# Shaping a minibinder for an archaeal thioredoxin

The target, thioredoxin from a Candidatus Woesearchaeota archaeon: MKVYDNKTFAKAIEKGPVLVDFYADWCGPCRMLGPVLDELSQDDDFEGKLEFGKVSTEDYPELAEANNVQGIPCLIIFKNGAEETRIVGFAPKAVMKVKIKSALESIK

The starting binder, 84 residues long: SFLWFFRDDEELLEYLKEFYDSMRNQFDRVRREGRDLRYAFRFRFRYFRELREEYDVGENPELGEIVQKIQDLMAEIRAEEAAQ

The two are predicted to dock like this:
Amino acid sequence: MKVYDNKTFAKAIEKGPVLVDFYADWCGPCRMLGPVLDELSQDDDFEGKLEFGKVSTEDYPELAEANNVQGIPCLIIFKNGAEETRIVGFAPKAVMKVKIKSALESIK
Amino acid sequence: SFLWFFRDDEELLEYLKEFYDSMRNQFDRVRREGRDLRYAFRFRFRYFRELREEYDVGENPELGEIVQKIQDLMAEIRAEEAAQ
Repeated sequence: MKVYDNKTFAKAIEKGPVLVDFYADWCGPCRMLGPVLDELSQDDDFEGKLEFGKVSTEDYPELAEANNVQGIPCLIIFKNGAEETRIVGFAPKAVMKVKIKSALESIK
Repeated sequence: SFLWFFRDDEELLEYLKEFYDSMRNQFDRVRREGRDLRYAFRFRFRYFRELREEYDVGENPELGEIVQKIQDLMAEIRAEEAAQ
């Protein structure tokens, strides 16, 4: 899963669709979600269809603020430079897969 | 709930010690890099506030001690932020 800075984030959301995990290393639920997203990024349902990346709220708090991230973990799917939808909080892999798949399908 | 990981006081205590250590390290790093303190700790302060609302940490002496250390560090960070 790609780790974005200010420039790579801006470029990634321009093309989309891209799922961005806003996280911090000290955040317990974030630590559990990271491996789940790494696995899902390789899943046939998403590989080649949805880019997965992450932004550290410790390193880039301004990106989190600009996107109205109120708590972490926060997953935002972007397309054409704009937020399409968000998923807040941790869920086990099977549940998260359904949520992300449904979100991606709602975007078309 | 995002706090379901803490099933007992021992698990919470271990986490809070780690939380403190990482916050101290981040504070040192932010100062060294000359970064803006106003935004650097907002999620930490929010997460800690919400954790305290969900867990009564004041009745366990060991939890009380680490909570006080975290609060003192947050006060130190706020004081430095005000001086920026």

The site centres on the target's Trp26, with Pro29, Met32 and Phe90 forming a hydrophobic patch nearby. It also takes in an acidic stretch from Glu58 to Glu65 and a loop from Val69 to Ile72. The binder meets this surface with two helices and the loop at its N-terminus.

Every structure and outcome here comes from computation, and none has been tested in the laboratory. Each design makes one or more swaps in the working design, meaning the best binder so far.

## 1. Position 39

What happens when tyrosine 39, in the binder's second helix, changes to leucine?

Prediction: affinity increases, and Leu39 enters the working design. Tyrosine rests against the target's Pro61 and Glu65, while leucine also touches Glu62. Elsewhere, binder Arg42 and Tyr47 gain hydrogen bonds to the target backbone at Val69 and Gly28, respectively. A smaller hydrophobic side chain may let the helix settle better.

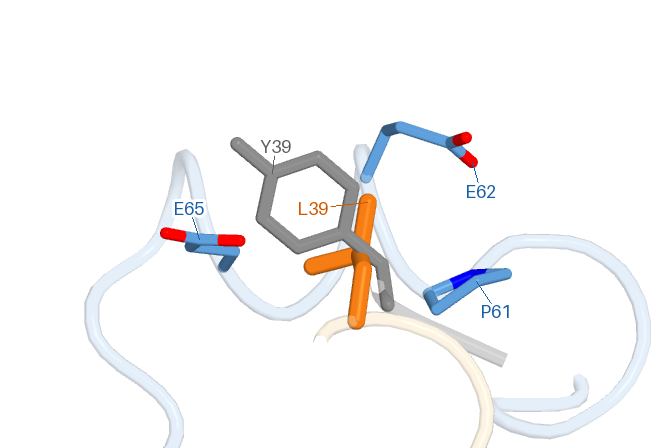
Tyrosine 39 to leucine, with the old side chain in gray, the new one in orange and target Pro61, Glu62 and Glu65 in blue. Dashes in these pictures mark polar contacts in a single prediction; the description keeps to bonds found in a majority of the models.

## 2. Positions 18, 42 and 43

What follows from changing glutamate 18 to asparagine in the first helix, plus arginine 42 to glutamate and phenylalanine 43 to methionine in the second?

Prediction: affinity stays about level, so the swaps are dropped. Position 18 loses its salt bridge with target Arg31. Glu42 gives up the bond to target Val69 and puts a negative charge near Glu65. Met43 still lies against target Trp26, Val69 and Ile72, trading Thr57, Ala64 and Gln70 for Gly71. The contacts do not explain why these apparent losses cost so little.

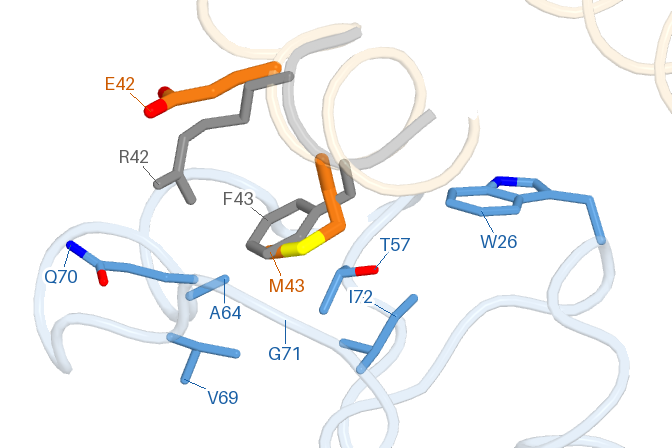
Phenylalanine 43 to methionine and arginine 42 to glutamate, with target residues including Trp26, Val69 and Ile72.

## 3. Position 44

How does the binder respond to changing arginine 44 to proline in the second helix?

Prediction: affinity decreases sharply, and Arg44 stays. Arginine lies against target Trp26 and forms a salt bridge with Glu58. With proline, the binder cannot be placed reliably on the target. Proline has neither a charge nor a backbone amide hydrogen, so it probably disturbs the helix as well as removing the salt bridge.

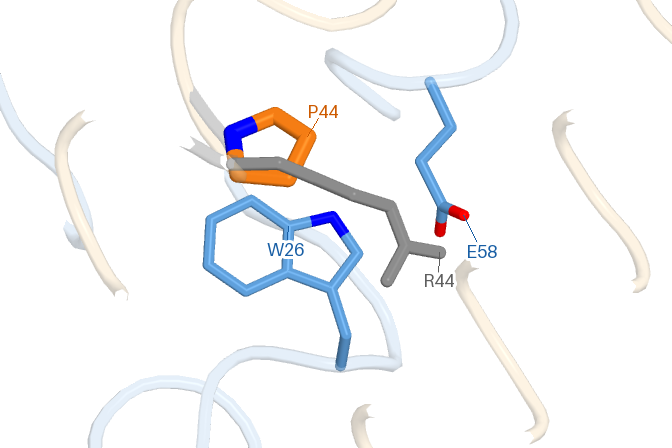
Arginine 44 to proline, with target Trp26 and Glu58.

## 4. Position 18

What does swapping glutamate 18 to tyrosine do in the first helix?

Prediction: affinity increases, and Tyr18 is carried forward. The salt bridge to target Arg31 gives way to packing against Trp26 and a hydrogen bond to the backbone of Asp25. An aromatic ring tipped with a hydroxyl can do both jobs, which may be worth more than a charge pair competing with water.

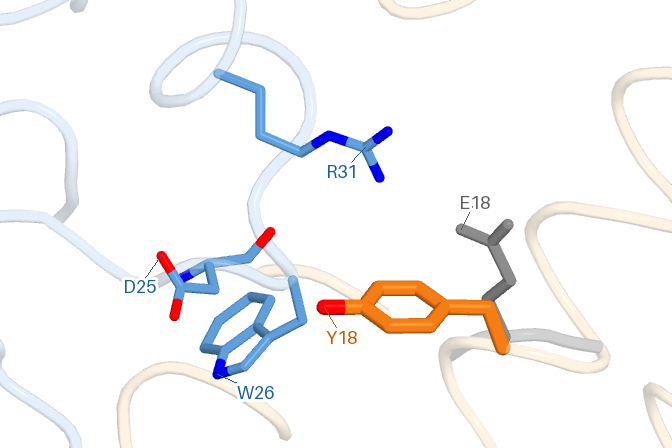
Glutamate 18 to tyrosine, beside target Asp25, Trp26 and Arg31.

## 5. Position 39

What if the swap is leucine 39 to asparagine, a polar residue of similar size?

Prediction: affinity decreases, so the working design keeps leucine. Asn39 still touches target Pro61, but hydrogen bonds to Glu65 instead of packing against it and Glu62. Binder Arg38 loses a salt bridge with target Glu65, and binder Trp4 leaves target Phe90. The new hydrogen bond seems a poor exchange for nonpolar packing.

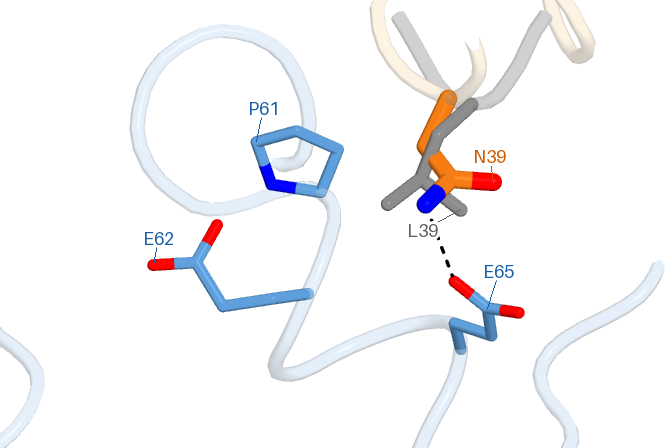
Leucine 39 to asparagine, with target Pro61, Glu62 and Glu65.

## 6. Position 18

How does the design fare on changing tyrosine 18 to valine?

Prediction: affinity decreases, and Tyr18 remains. Valine makes no lasting contact with the target. It has no hydroxyl to offer the backbone of target Asp25 and is probably too short to reach Trp26, suggesting that hydrophobicity alone is not enough here.

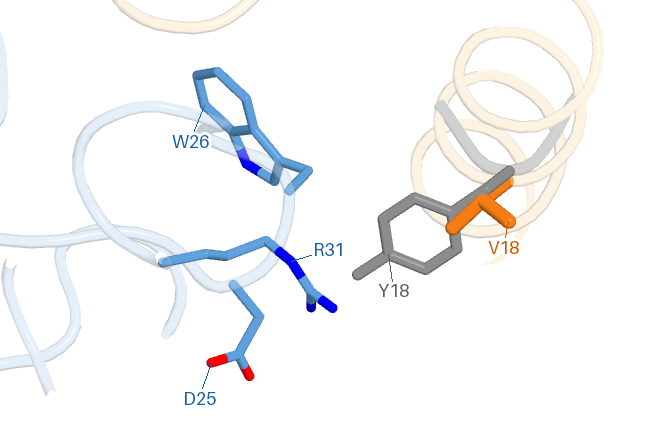
Tyrosine 18 to valine, with target Asp25, Trp26 and Arg31.

## 7. Positions 5, 15 and 35

What comes of combining phenylalanine 5 to leucine in the N-terminal loop, tyrosine 15 to glutamine in the first helix and arginine 35 to isoleucine between the helices?

Prediction: affinity is little changed, and the working design stands. Leu5 keeps target Pro29 and Met32 but loses Gly28. Gln15 hydrogen bonds to target Arg31 in place of the Trp26 backbone, while Ile35 exchanges a bond to the target's Glu58 backbone for packing against Pro61.

Binder Arg42 now leans on target Glu65, but binder Arg38 loses its salt bridge there and binder Tyr18 its hydrogen bond. Gains and losses may roughly cancel.

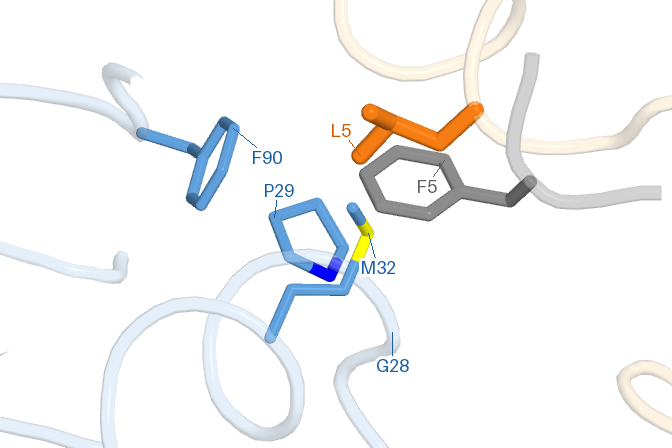
Phenylalanine 5 to leucine, with target Gly28, Pro29, Met32 and Phe90.

## 8. Position 46

What is the effect of changing arginine 46 to asparagine in the second helix?

Prediction: affinity holds about steady, and the swap is not kept. Arginine lies along target Gln70 and hydrogen bonds to its backbone, whereas the shorter asparagine only grazes it. These contacts apparently add little overall.

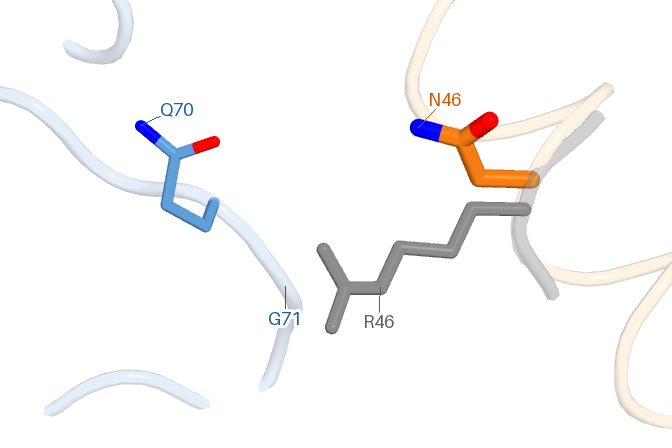
Arginine 46 to asparagine, near target Gln70 and Gly71.

## 9. Position 38

And what about arginine 38 to isoleucine, earlier in the same helix?

Prediction: affinity decreases, so Arg38 is retained. Its salt bridge with target Glu65 disappears, and isoleucine finds no stable contact in return. Binder Phe5 also slips off target Pro29. A long, positively charged side chain likely suits this acidic edge of the site.

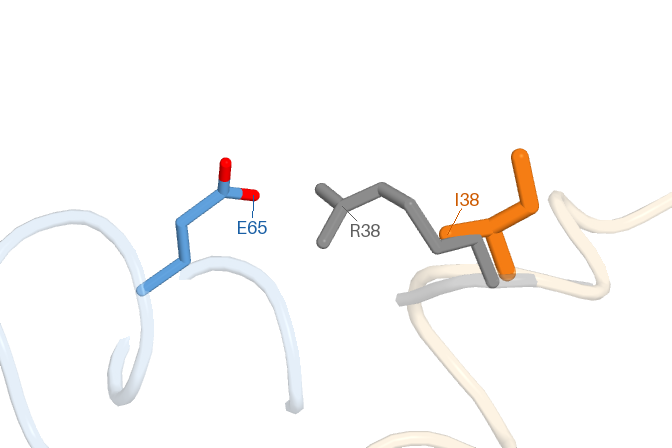
Arginine 38 to isoleucine, with target Glu65.

## 10. Position 44

Where does changing arginine 44 to lysine lead?

Prediction: affinity decreases, and arginine stays. Lysine preserves the packing against target Trp26 and the salt bridge with Glu58, but binder Gln26 loses its packing and backbone hydrogen bond at that same glutamate. Arginine's broad guanidinium group may organize this region in a way that charge alone cannot.

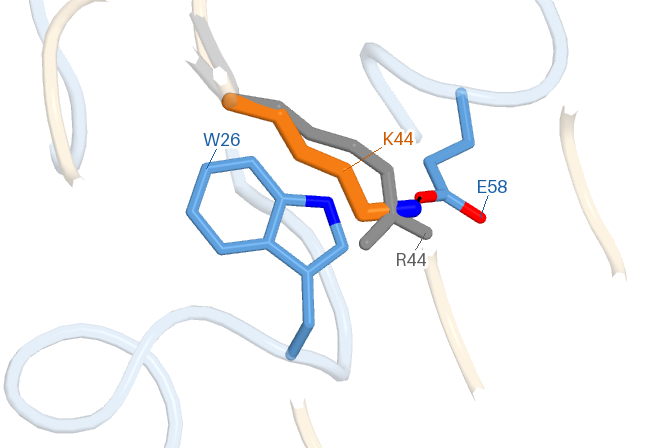
Arginine 44 to lysine, beside target Trp26 and Glu58.

## 11. Position 2

What happens in the N-terminal loop on swapping phenylalanine 2 to leucine?

Prediction: affinity increases, and Leu2 joins the working design. Phenylalanine has no persistent partner on the target, while leucine settles against target Pro29. The smaller side chain may fit more easily beside that nonpolar ring.

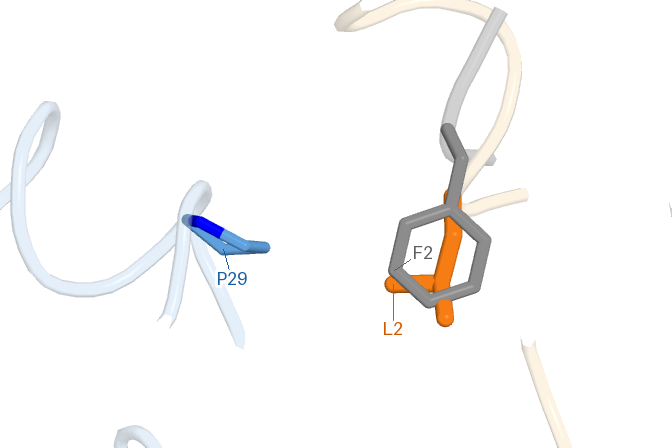
Phenylalanine 2 to leucine, with target Pro29.

## 12. Position 44

With Tyr18 and Leu2 now in the binder, how does arginine 44 to proline play out?

Prediction: again there is a large decrease in affinity, and the swap is discarded. This time proline is modelled against target Trp26, but the Glu58 salt bridge is gone. Binder Tyr18 gains packing with target Asp25 and Arg31, while binder Phe43 loses target Gly71. The added packing apparently cannot offset the missing arginine and the likely strain in the helix.

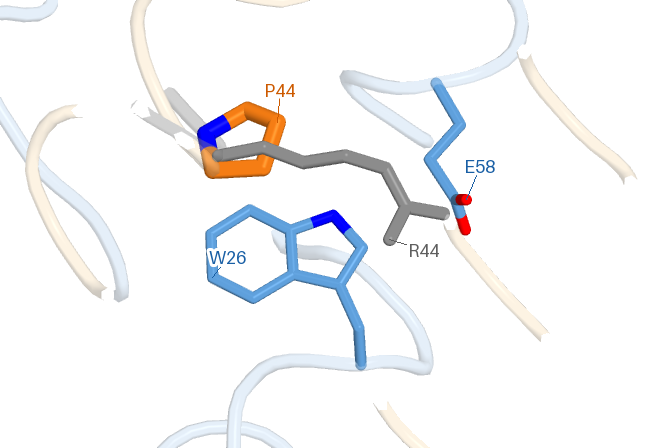
Arginine 44 to proline, shown with target Trp26 and Glu58.

## 13. Positions 2, 4 and 26

What results from leucine 2 to tyrosine and tryptophan 4 to methionine in the N-terminal loop, together with glutamine 26 to leucine in the first helix?

Prediction: affinity decreases, and none of the swaps is kept. Tyr2 still meets target Pro29, but Met4 loses tryptophan's contact with target Phe90. Leu26 only brushes target Glu58 and cannot make glutamine's hydrogen bond. Binder Tyr18 also loses its bond to target Asp25. The missing hydrogen bonds may matter, though no single swap can be blamed.

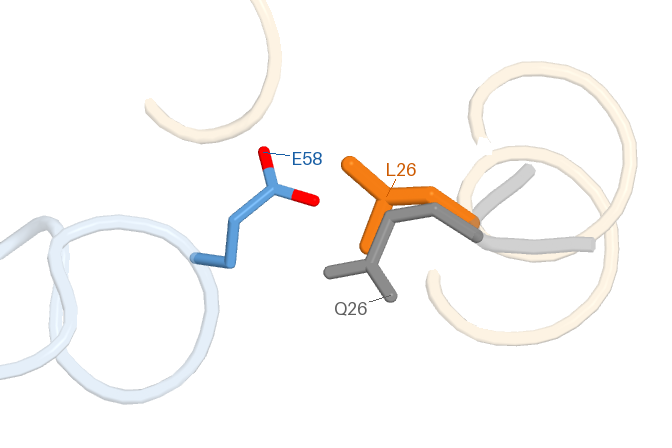
Glutamine 26 to leucine, with target Glu58.

## 14. Position 22

What does changing serine 22 to alanine do in the first helix?

Prediction: affinity decreases, leaving Ser22 in place. Serine makes only glancing contact with target Trp26, and alanine has no consistent contact. Binder Arg46 also stops packing against target Gln70, but design 8 tolerates a similar loss, so the contacts leave this result unexplained.

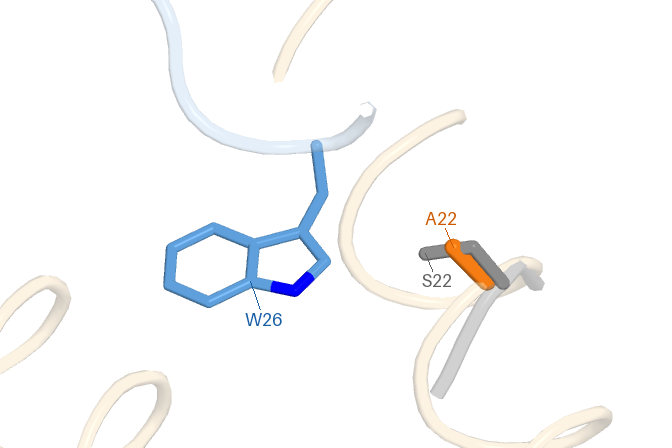
Serine 22 to alanine, near target Trp26.

## 15. Position 39

How does the present working design take leucine 39 to tyrosine, the starting residue?

Prediction: affinity decreases steeply, and Leu39 stays. Here leucine touches target Pro61 and Glu65, and it is tyrosine that adds Glu62, so that contact is unlikely to explain design 1. Binder Arg42 loses its bond to the target's Val69 backbone, and binder Phe43 loses target Gly71. The bulky ring may hold the helix away from that loop.

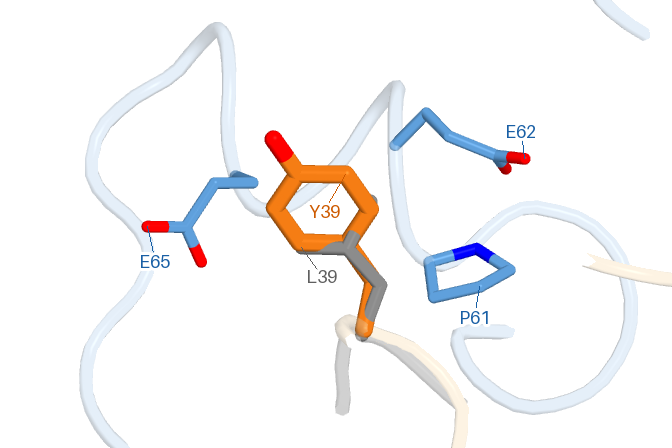
Leucine 39 to tyrosine, with target Pro61, Glu62 and Glu65.

## 16. Positions 4, 11 and 43

What follows from tryptophan 4 to glycine in the N-terminal loop, glutamate 11 to alanine in the first helix and phenylalanine 43 to leucine in the second?

Prediction: affinity increases, and all three swaps are kept. Gly4 gives up the contact with target Phe90, and position 11 has no regular target contact before or after. Leu43 keeps target Thr57, Val69 and Gln70 but loses Trp26, Ala64, Gly71 and Ile72. These losses do not explain the gain. A more flexible loop, a steadier helix or an easier fit could each contribute, but the swaps are not tested separately.

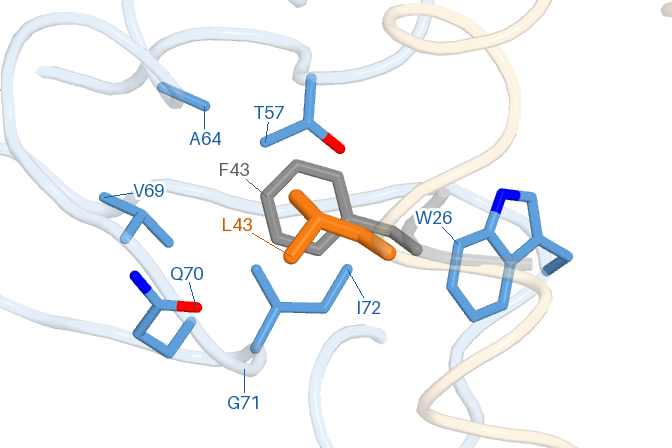
Phenylalanine 43 to leucine, with target residues including Trp26, Thr57, Val69 and Gln70.

## What this target wants from a binder

Design 16 is the best overall, with predicted affinity far above the start and a confidently modelled interface. It differs from the starting binder by Leu2, Gly4, Ala11, Tyr18, Leu39 and Leu43.

Its sequence: SLLGFFRDDEALLEYLKYFYDSMRNQFDRVRREGRDLRLAFRLRFRYFRELREEYDVGENPELGEIVQKIQDLMAEIRAEEAAQ

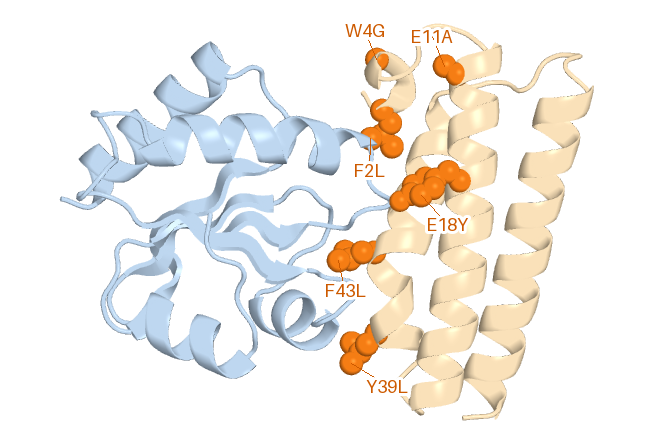
The final complex, with the target in pale blue, the binder in pale orange and side chains that differ from the start as orange spheres.

The predictions favor aromatic side chains around target Trp26, supplied by binder Tyr15, Tyr18, Phe19 and Tyr47. The evidence is clearest at position 18, where tyrosine also reaches the target backbone and outperforms glutamate and valine.

Along the acidic stretch, they favor binder arginines: Arg44 against target Trp26 and Glu58, and Arg38 opposite target Glu65. Binder Arg29 and Arg42 add salt bridges, though neither is tested alone.

Compact hydrophobic residues are favored at binder position 39, against target Pro61, and at position 2, although Leu2's contact with target Pro29 does not persist in the final complex. There, binder Phe5 covers the hydrophobic patch. Leucine also fits at binder position 43, but its support comes only from a combined swap.

The predictions weigh most heavily against proline at binder position 44 and a return to tyrosine at 39. They also disfavor lysine at 44, asparagine at 39, isoleucine at 38 and alanine at 22.